Target, a DUF4258 domain-containing protein from Archaea: MIYLYIPRYLFGQGRKILLSSHALQRADQRRISIELVRNALLCGKCEKTGKNSLRFCKRFRKGIVVCVAVQKNEVILVKTVEWKKS

Starting nanobody, numbered sequentially along its chain: QVQLQESGGGLVQAGGSLRLSCAASGSTSNIFAMGWYRQAPGKEREFVAAIDIAENTYYADSVKGRFTISRDNAKNTVYLQMNSLKPEDTAVYYCAVSKNLSSRNRYWGQGTQVTVSS

Backbone model:
């Protein structure tokens, strides 16, 4: 599990993003670099997909990276990452 | 991109209440956070309150217990219920939104005046 910082947004407080062991394994298996994952999380579109579920999407030259996450206790936990199928 | 319409400002006596509203229009499908800042004459703009897409709320110490932020995701609207108002709350209140976790995608409204008289 690795730790990404979100430095600041509207409320002036940083946010923690944790990549689960499963998300790291999927990123490796699917050849999605951690830099693309970080960029999709920080700069991608964020959509609520359930009560505490979030989906981050960003288009890159190689395709669209999708990060599926949950938000609990002021932490965003990335559950998995994938390339979007068309 | 995102356009913000603020309403609900006005003149109120100390101890009174106001409810501010801010409706977002345009490219609104992925608003991550909505919030309020205020600026009094001669002072820097300061944070008041924010609510994110998971409905976590955040308040400046000066307003905790008196102000309540909420959002209606279906209407892309944020509300600020301001109770127990003090003359020190007098300011122009600005709505702000962010479309992602980066602070660089903030959009601002034009502001609404709140004046609290003694």
């Amino acid at each position: 599990m690795i730790y990404l910082y979100i430095p600041r947004y509207l409320f002036g407080q940083g946010r923690k993003i944790l990549l689960s062991s499963h998300a790291l394994q999927r990123a490796d298996q699917r050849r999605i670099s951690i830099e693309l994952v970080r960029n999709a999380l920080l700069c991608g579109k964020c959509e609520k997909t359930g009560k505490n579920s979030l989906r981050f999407c960003k288009r890159f030259r190689k395709g669209i990276v999708v990060c599926v996450a949950v938000q609990k206790n002021e932490v965003i936990l990335v559950k998995t990452v994938e390339w979007k199928k068309s | 991109q995102v356009q913000l319409q603020e309403s609900g400002g006005g003149l109120v006596q100390a101890g009174g209440s106001l409810r501010l509203s801010c409706a977002a229009s345009g490219s609104t499908s992925n608003i991550f956070a909505m919030g309020w800042y205020r600026q009094a004459p001669g002072k820097e703009r300061e944070f008041v309150a924010a609510i994110d897409i998971a409905e976590n709320t955040y308040y400046a110490d000066s307003v905790k217990g008196r102000f309540t932020i909420s959002r209606d995701n279906a209407k892309n609207t944020v509300y600020l219920q301001m109770n127990s108002l003090k003359p020190e709350d007098t300011a122009v209140y600005y709505c702000a939104v962010s479309k992602n976790l980066s602070s660089r995608n903030r959009y601002w409204g034009q502001g609404t005046q709140v004046t609290v008289s003694s």

The site considered here spans a target loop from R8 to R15, helix residues L41 to C43, and strands bearing C46, K48, F56, Q71 and I76. Below, target residues are marked as such and all others are the binder's. Every structure and binding label comes from prediction, not measurement.

## Trial 1

The replacements are A33->N in CDR1 and D52->Y, I53->Y and Y58->K in CDR2. The starting design has no reliable pose, so the old residues have no assignable partners. This binder is predicted to bind more weakly than the start. It also lacks a settled pose, leaving the drop unexplained.

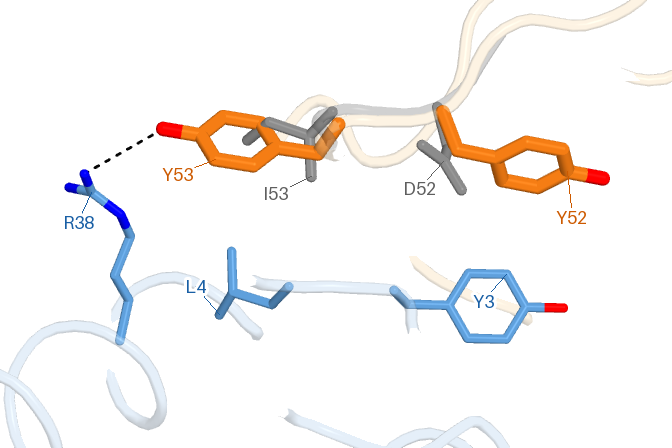
I53->Y and D52->Y near target Y3, L4 and R38, with the old binder laid onto the new pose (old side chains gray, new orange, target blue). Only one of the repeated predictions is pictured each time, with dashes for its possible hydrogen bonds; the description keeps to bonds found in a majority of the models.

## Trial 2

D52->F is made alone on the starting design. Predicted affinity climbs, and this becomes the current lead. A defined pose appears, with F52 against target L10 and R15. A ring probably suits the leucine and the arginine's long stem better than a small carboxylate does.

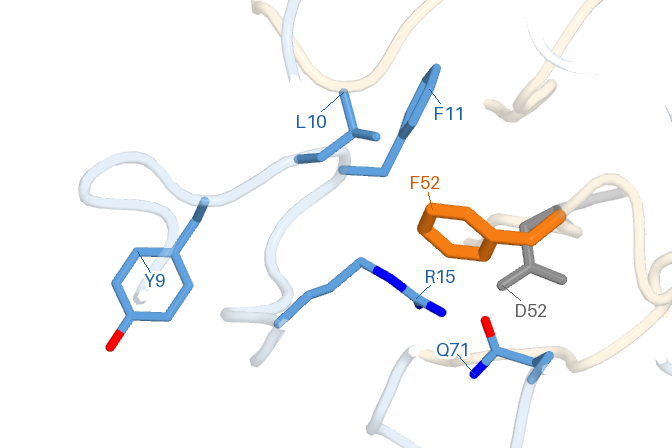
D52->F near target L10, F11 and R15.

## Trial 3

N56->Y, N100->L and S103->Q are combined. N56 grazes target R15 and Q71, while S103 has no steady partner. In CDR3, N100 lies against target L42 and C43 and hydrogen-bonds to the latter's backbone. The variant is predicted to be strongly affinity-lowering, and its pose becomes uncertain. Leucine cannot make that side-chain hydrogen bond, one possible cause.

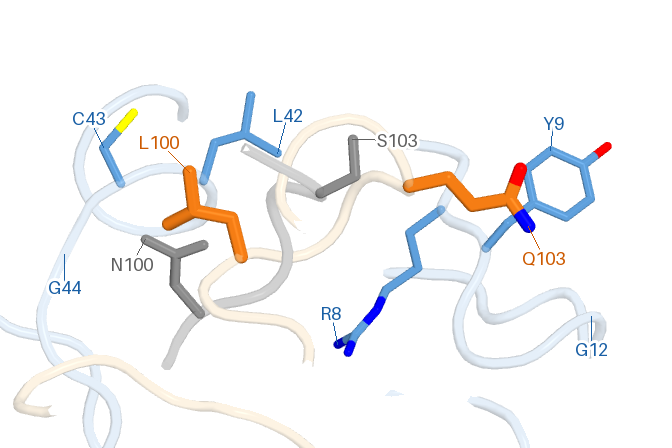
N100->L and S103->Q near target Y9, L42 and C43.

## Trial 4

N100->S shortens the residue beside target L42 and C43, and R106->W replaces one that brushes target Y9, L10 and F11. The modelled complex is less stable, with no dependable pose. Serine may fit the helix end less well than asparagine, though the tryptophan could equally be responsible.

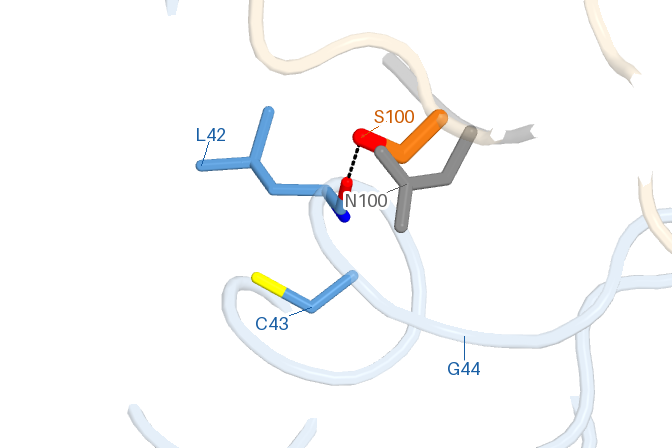
N100->S near target L42, C43 and G44.

## Trial 5

The replacements are Y58->K, S98->A and L101->I. Y58 contacts target Q13 and E74 and hydrogen-bonds to target R15, and S98 touches target L10. L101 sits among target R15, I17, L42 and I76, with a backbone hydrogen bond to that L42.

This binder is predicted to bind more strongly and becomes the current lead. K58 forms a salt bridge with target E74, A98 stays on target L10, and I101 keeps the backbone bond while contacting target L42 and F56. Framework Y37 gains a hydrogen bond to the target F11 backbone, as N100 loses its own to target C43. Charge pairing and a better nonpolar fit may both contribute.

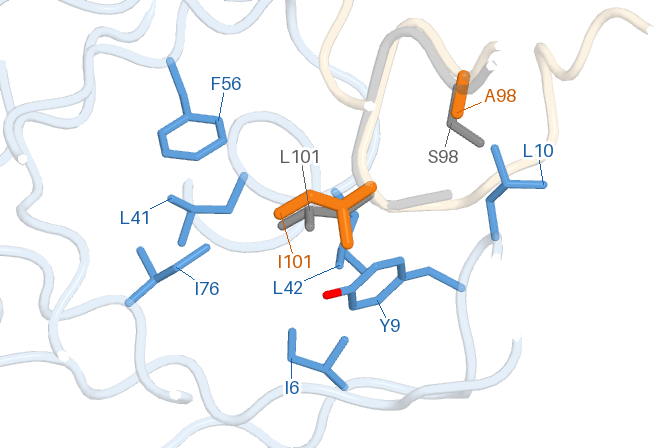
L101->I and S98->A near target L10, L42 and F56.

## Trial 6

G35->H, F52->Y and K58->M alter residues that respectively graze target F11, rest on target R15 and pair with target E74. Predicted affinity falls sharply, and no clear pose remains. Methionine cannot keep the salt bridge, and histidine may crowd a space where glycine fits.

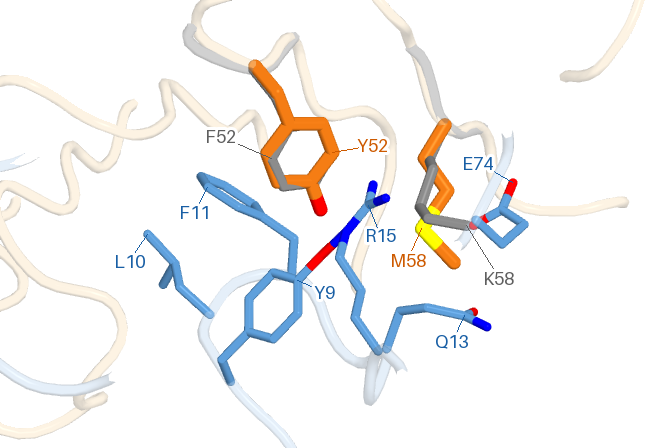
F52->Y and K58->M, laid onto the earlier pose, near target Q13, R15 and E74.

## Trial 7

The replacements are N30->M, S102->Y and R106->L. N30 lightly touches target K45 and C46, S102 bonds backbone to backbone with target L42, and R106 lies on target L10. The variant is predicted to be affinity-lowering. Y102 keeps the bond and adds target C43, but M30 finds no steady partner and L106 only skims target L10. Those losses may outweigh the gain.

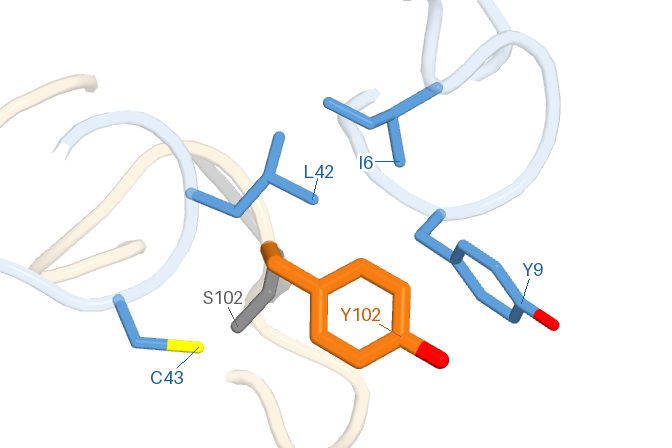
S102->Y near target Y9, L42 and C43.

## Trial 8

N30->D, I53->S and K58->N are combined. N30 is at the edge of target K45 and C46, I53 covers target C46, E47 and K48, and K58 pairs with target E74. The modelled complex is much less stable and has no trustworthy pose. Removing a nonpolar contact and a salt bridge together is a plausible cause.

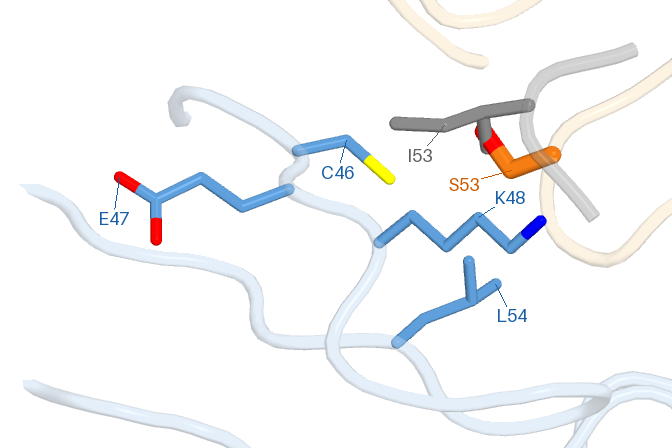
I53->S near target C46, E47 and K48.

## Trial 9

This trial makes M34->F, A54->Q, A98->Y and N100->V, whose old residues respectively graze target F11 and contact target Q71, L10 and C43. The binder is predicted to bind far more weakly than the current lead, and cannot be placed reliably. Tyrosine may be too large at 98, where only small residues have fitted, but four changes obscure the cause.

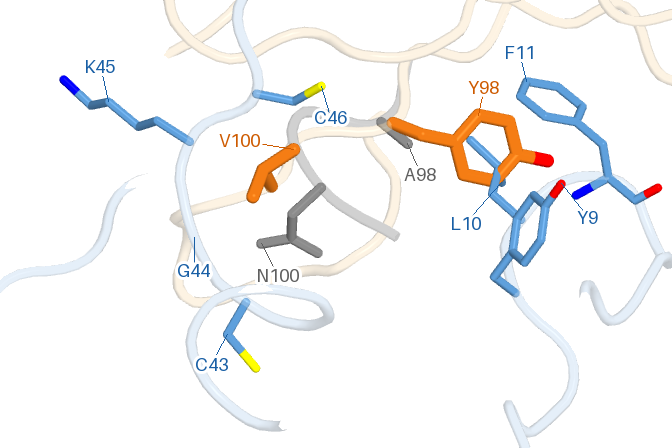
N100->V and A98->Y, laid onto the earlier pose, near target L10, F11 and C43.

## Trial 10

M34->W enlarges a residue that just reaches target F11, and K99->L replaces one with no steady partner. Predicted affinity is roughly preserved, and the current lead stays. Despite small shifts nearby, W34 still only brushes target F11 and L99 engages nothing. Both side chains probably lie outside the main interface.

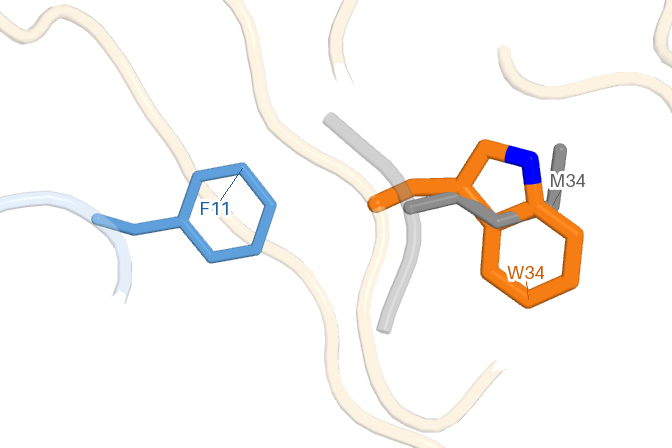
M34->W near target F11.

## Trial 11

F32->Y adds a hydroxyl to a ring resting on target C46. The variant is predicted to be affinity-preserving and is not kept. Y32 adds contact with target L10 and a hydrogen bond to target R15. That bond may only repay the cost of taking the hydroxyl out of water.

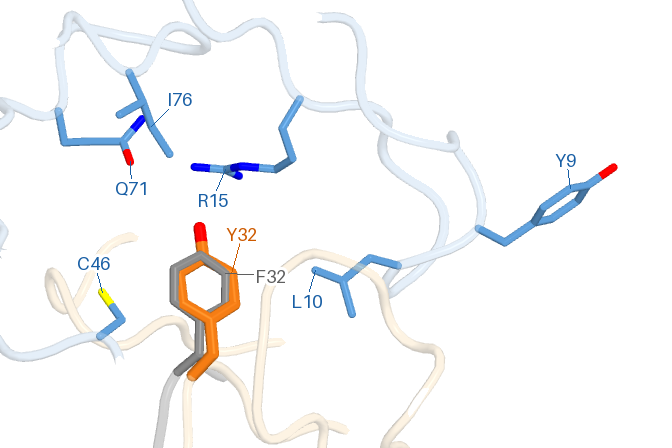
F32->Y near target L10, R15 and C46.

## Trial 12

N56->R and I101->Y are paired. N56 skims target R15 and Q71, and I101 fits against target L42 and F56. The modelled complex is far less stable, and its pose is unresolved. Arginine may be repelled by target R15, and tyrosine may overfill a space that accepts leucine or isoleucine.

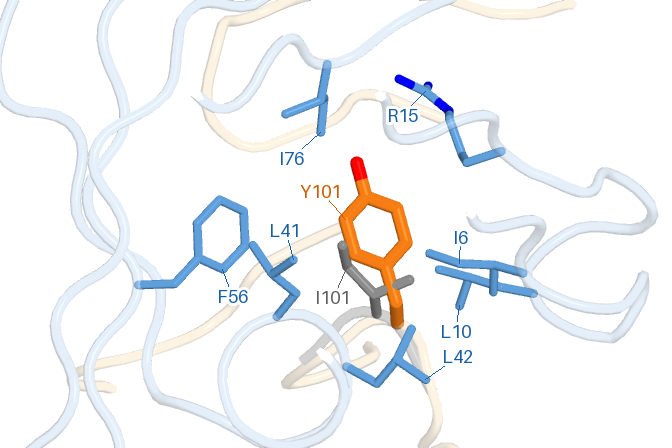
I101->Y near target R15, L42 and F56.

## Trial 13

The replacements are A50->G, E55->Y and S103->N. A50 touches target F11, E55 forms a salt bridge with target K48, and S103 meets target Y9 and L10. This binder is predicted to bind more weakly than the current lead. G50 scarcely reaches target F11, Y55 contacts target K48 without a charge, and N103 keeps only target L10. These small losses may add up.

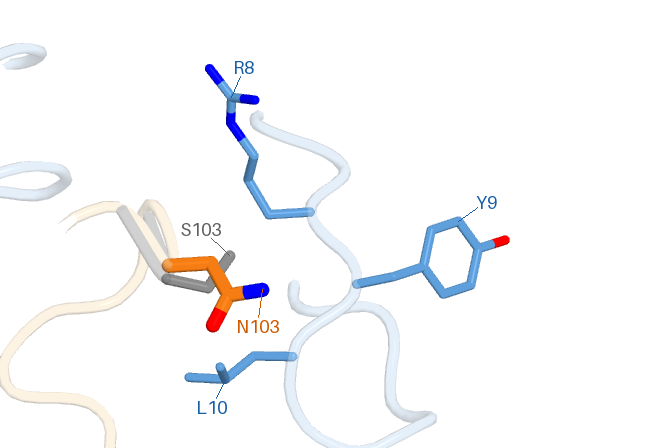
S103->N near target R8, Y9 and L10.

## Trial 14

N30->S shortens the residue grazing target K45 and C46. Predicted affinity holds about level, so the current lead is unchanged. S30 settles against target K45 and hydrogen-bonds to the target C46 backbone. Such a bond at the rim probably adds little, since water can serve as well.

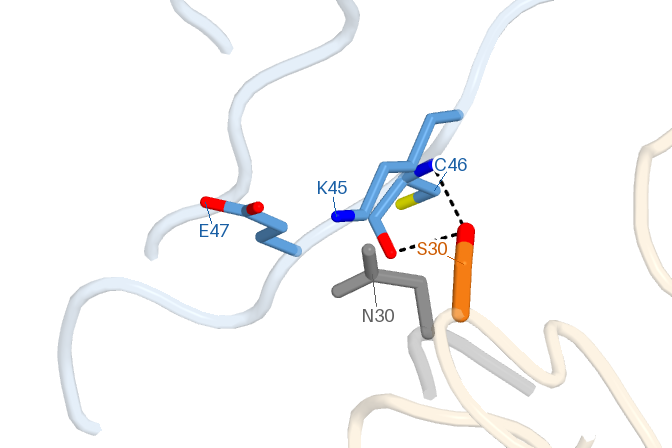
N30->S near target K45, C46 and E47.

## Trial 15

N30->I, A54->Y and I101->V are combined. N30 borders target K45 and C46, A54 touches target Q71, and I101 contacts target L42 and F56. The variant is predicted to be strongly affinity-lowering, with no well-defined pose. Valine may underfill the space at 101, or either enlarged residue may fit poorly.

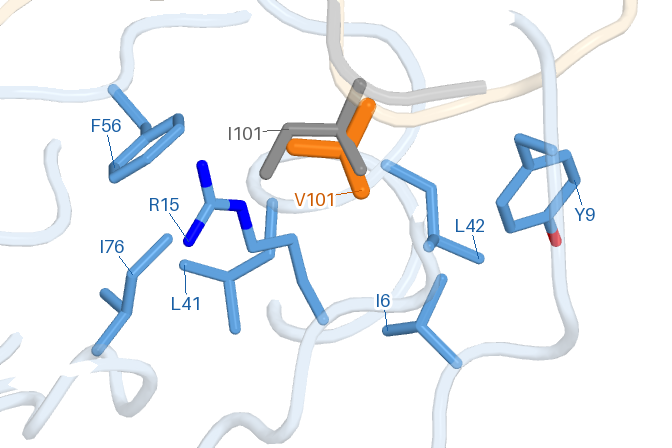
I101->V near target L42, F56 and I76.

## Trial 16

The replacements are F32->Y, A54->L, N56->D and S102->H. F32 rests on target C46, A54 on target Q71 and S102 on target L42, while N56 brushes target R15 and Q71.

The modelled complex is more stable, and this becomes the current lead. Binder L54 spreads across target K48, N52, L54 and Q71. D56 forms a salt bridge with target R15 and a hydrogen bond to target Q71. H102 adds target C43, and Y32 repeats its trial 11 contacts. The salt bridges from E55 and K58 drop out. Since F32->Y alone changed little, the gain probably involves the other three, perhaps through wider packing and a counter-charge for target R15.

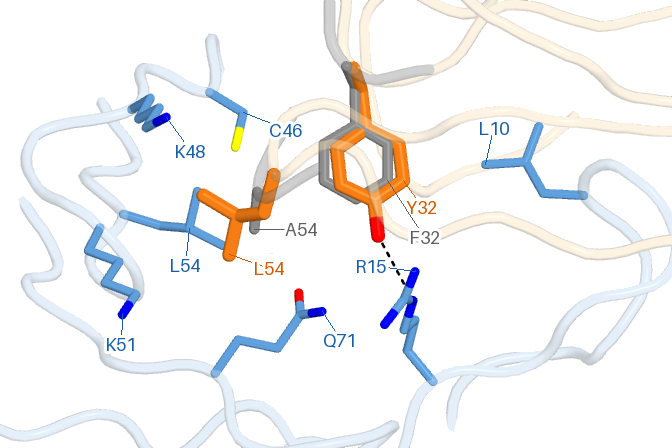
A54->L and F32->Y near target R15, C46, K48 and Q71.

## Trial 17

A50->H and R106->K replace residues lying on target F11 and L10 respectively. This binder is predicted to bind more weakly than the current lead. H50 meets target L10 and Q13 instead, and K106 touches target L10 and F11. A33 loses target F11, Y37 its bond to that residue's backbone, and Y32 its bond to target R15. The larger histidine may be displacing the target loop.

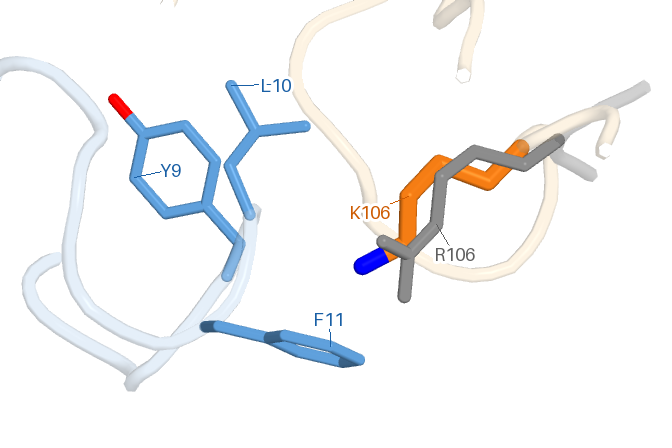
R106->K near target Y9, L10 and F11.

## Trial 18

N30->S is paired with Y32->W. N30 now contacts target K45, while Y32 touches target L10 and C46 and hydrogen-bonds to target R15. Predicted affinity climbs, giving a new current lead. S30 bonds to the target C46 backbone, and W32 reaches target R15, C46, L54, F56 and I76. N30->S was neutral on an earlier lead, so the indole's broad, mostly nonpolar contact is the likelier source.

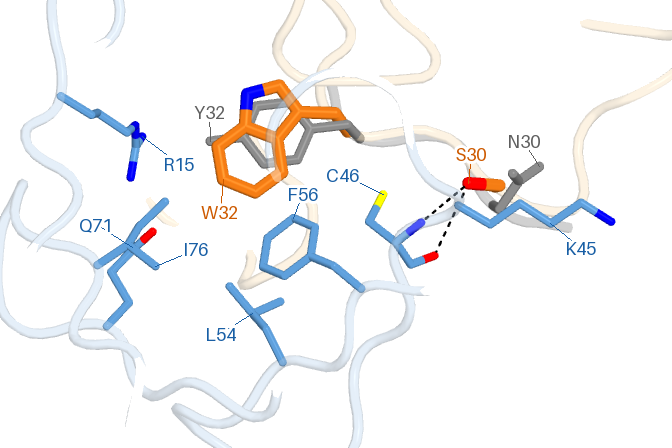
Y32->W and N30->S near target K45, C46, F56 and I76.

## Trial 19

F52->Y and K99->Y replace a ring on target R15 and a lysine that grazes target C46. The variant is predicted to be affinity-lowering. Y52 stays on target R15 and hydrogen-bonds to target Q13, while Y99 only skims target G44. W32 loses target F56 and I76, suggesting a shift that costs more than the new bond supplies.

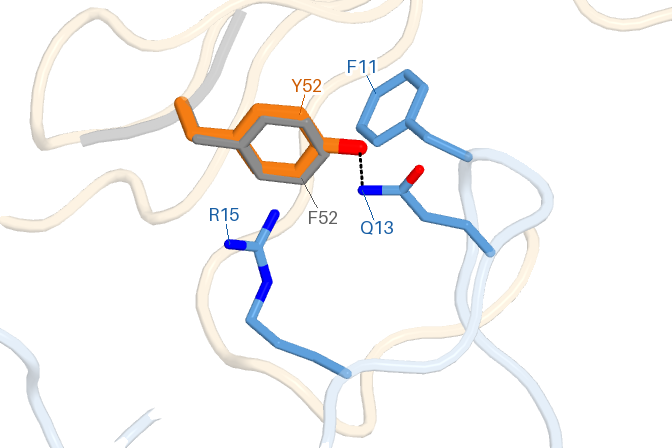
F52->Y near target F11, Q13 and R15.

## What the predictions favor

The best design is that of trial 18: QVQLQESGGGLVQAGGSLRLSCAASGSTSSIWAMGWYRQAPGKEREFVAAIFILEDTKYADSVKGRFTISRDNAKNTVYLQMNSLKPEDTAVYYCAVAKNIHSRNRYWGQGTQVTVSS

It carries N30->S, F32->W, D52->F, A54->L, N56->D, Y58->K, S98->A, L101->I and S102->H. Its modelled interface is well defined, and it is predicted to bind far better than the start.

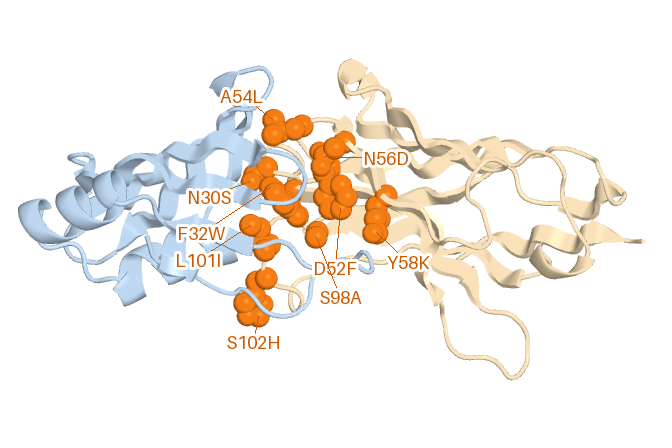
The final complex, with target pale blue, binder pale orange and side chains changed from the start as orange spheres.

The predictions favor nonpolar cover for the target's strands: tryptophan at 32 and isoleucine at 101 on target F56, isoleucine at 53 along target C46 to K48, and leucine at 54 beside target Q71. Target R15 takes phenylalanine at 52, the one gain shown in isolation, and aspartate at 56. Target E74 takes lysine at 58.

Target L10 and F11 nestle among small A33 and A50, aromatic Y37, F47 and W108, and R106, with Y37 bonding to their backbone. At the helix end, N100 and H102 cover target L42 and C43, and the backbone at 101 and 102 hydrogen-bonds to target L42.

The cautions come from combined replacements, so they are tentative. The predictions disfavor replacing N100 or R106, changing the size of 50 or 101, tyrosine at 52, a neutral residue in place of K58, and positive charge at 56. Extra hydrogen bonds alone, or added bulk at 34, bring little predicted benefit.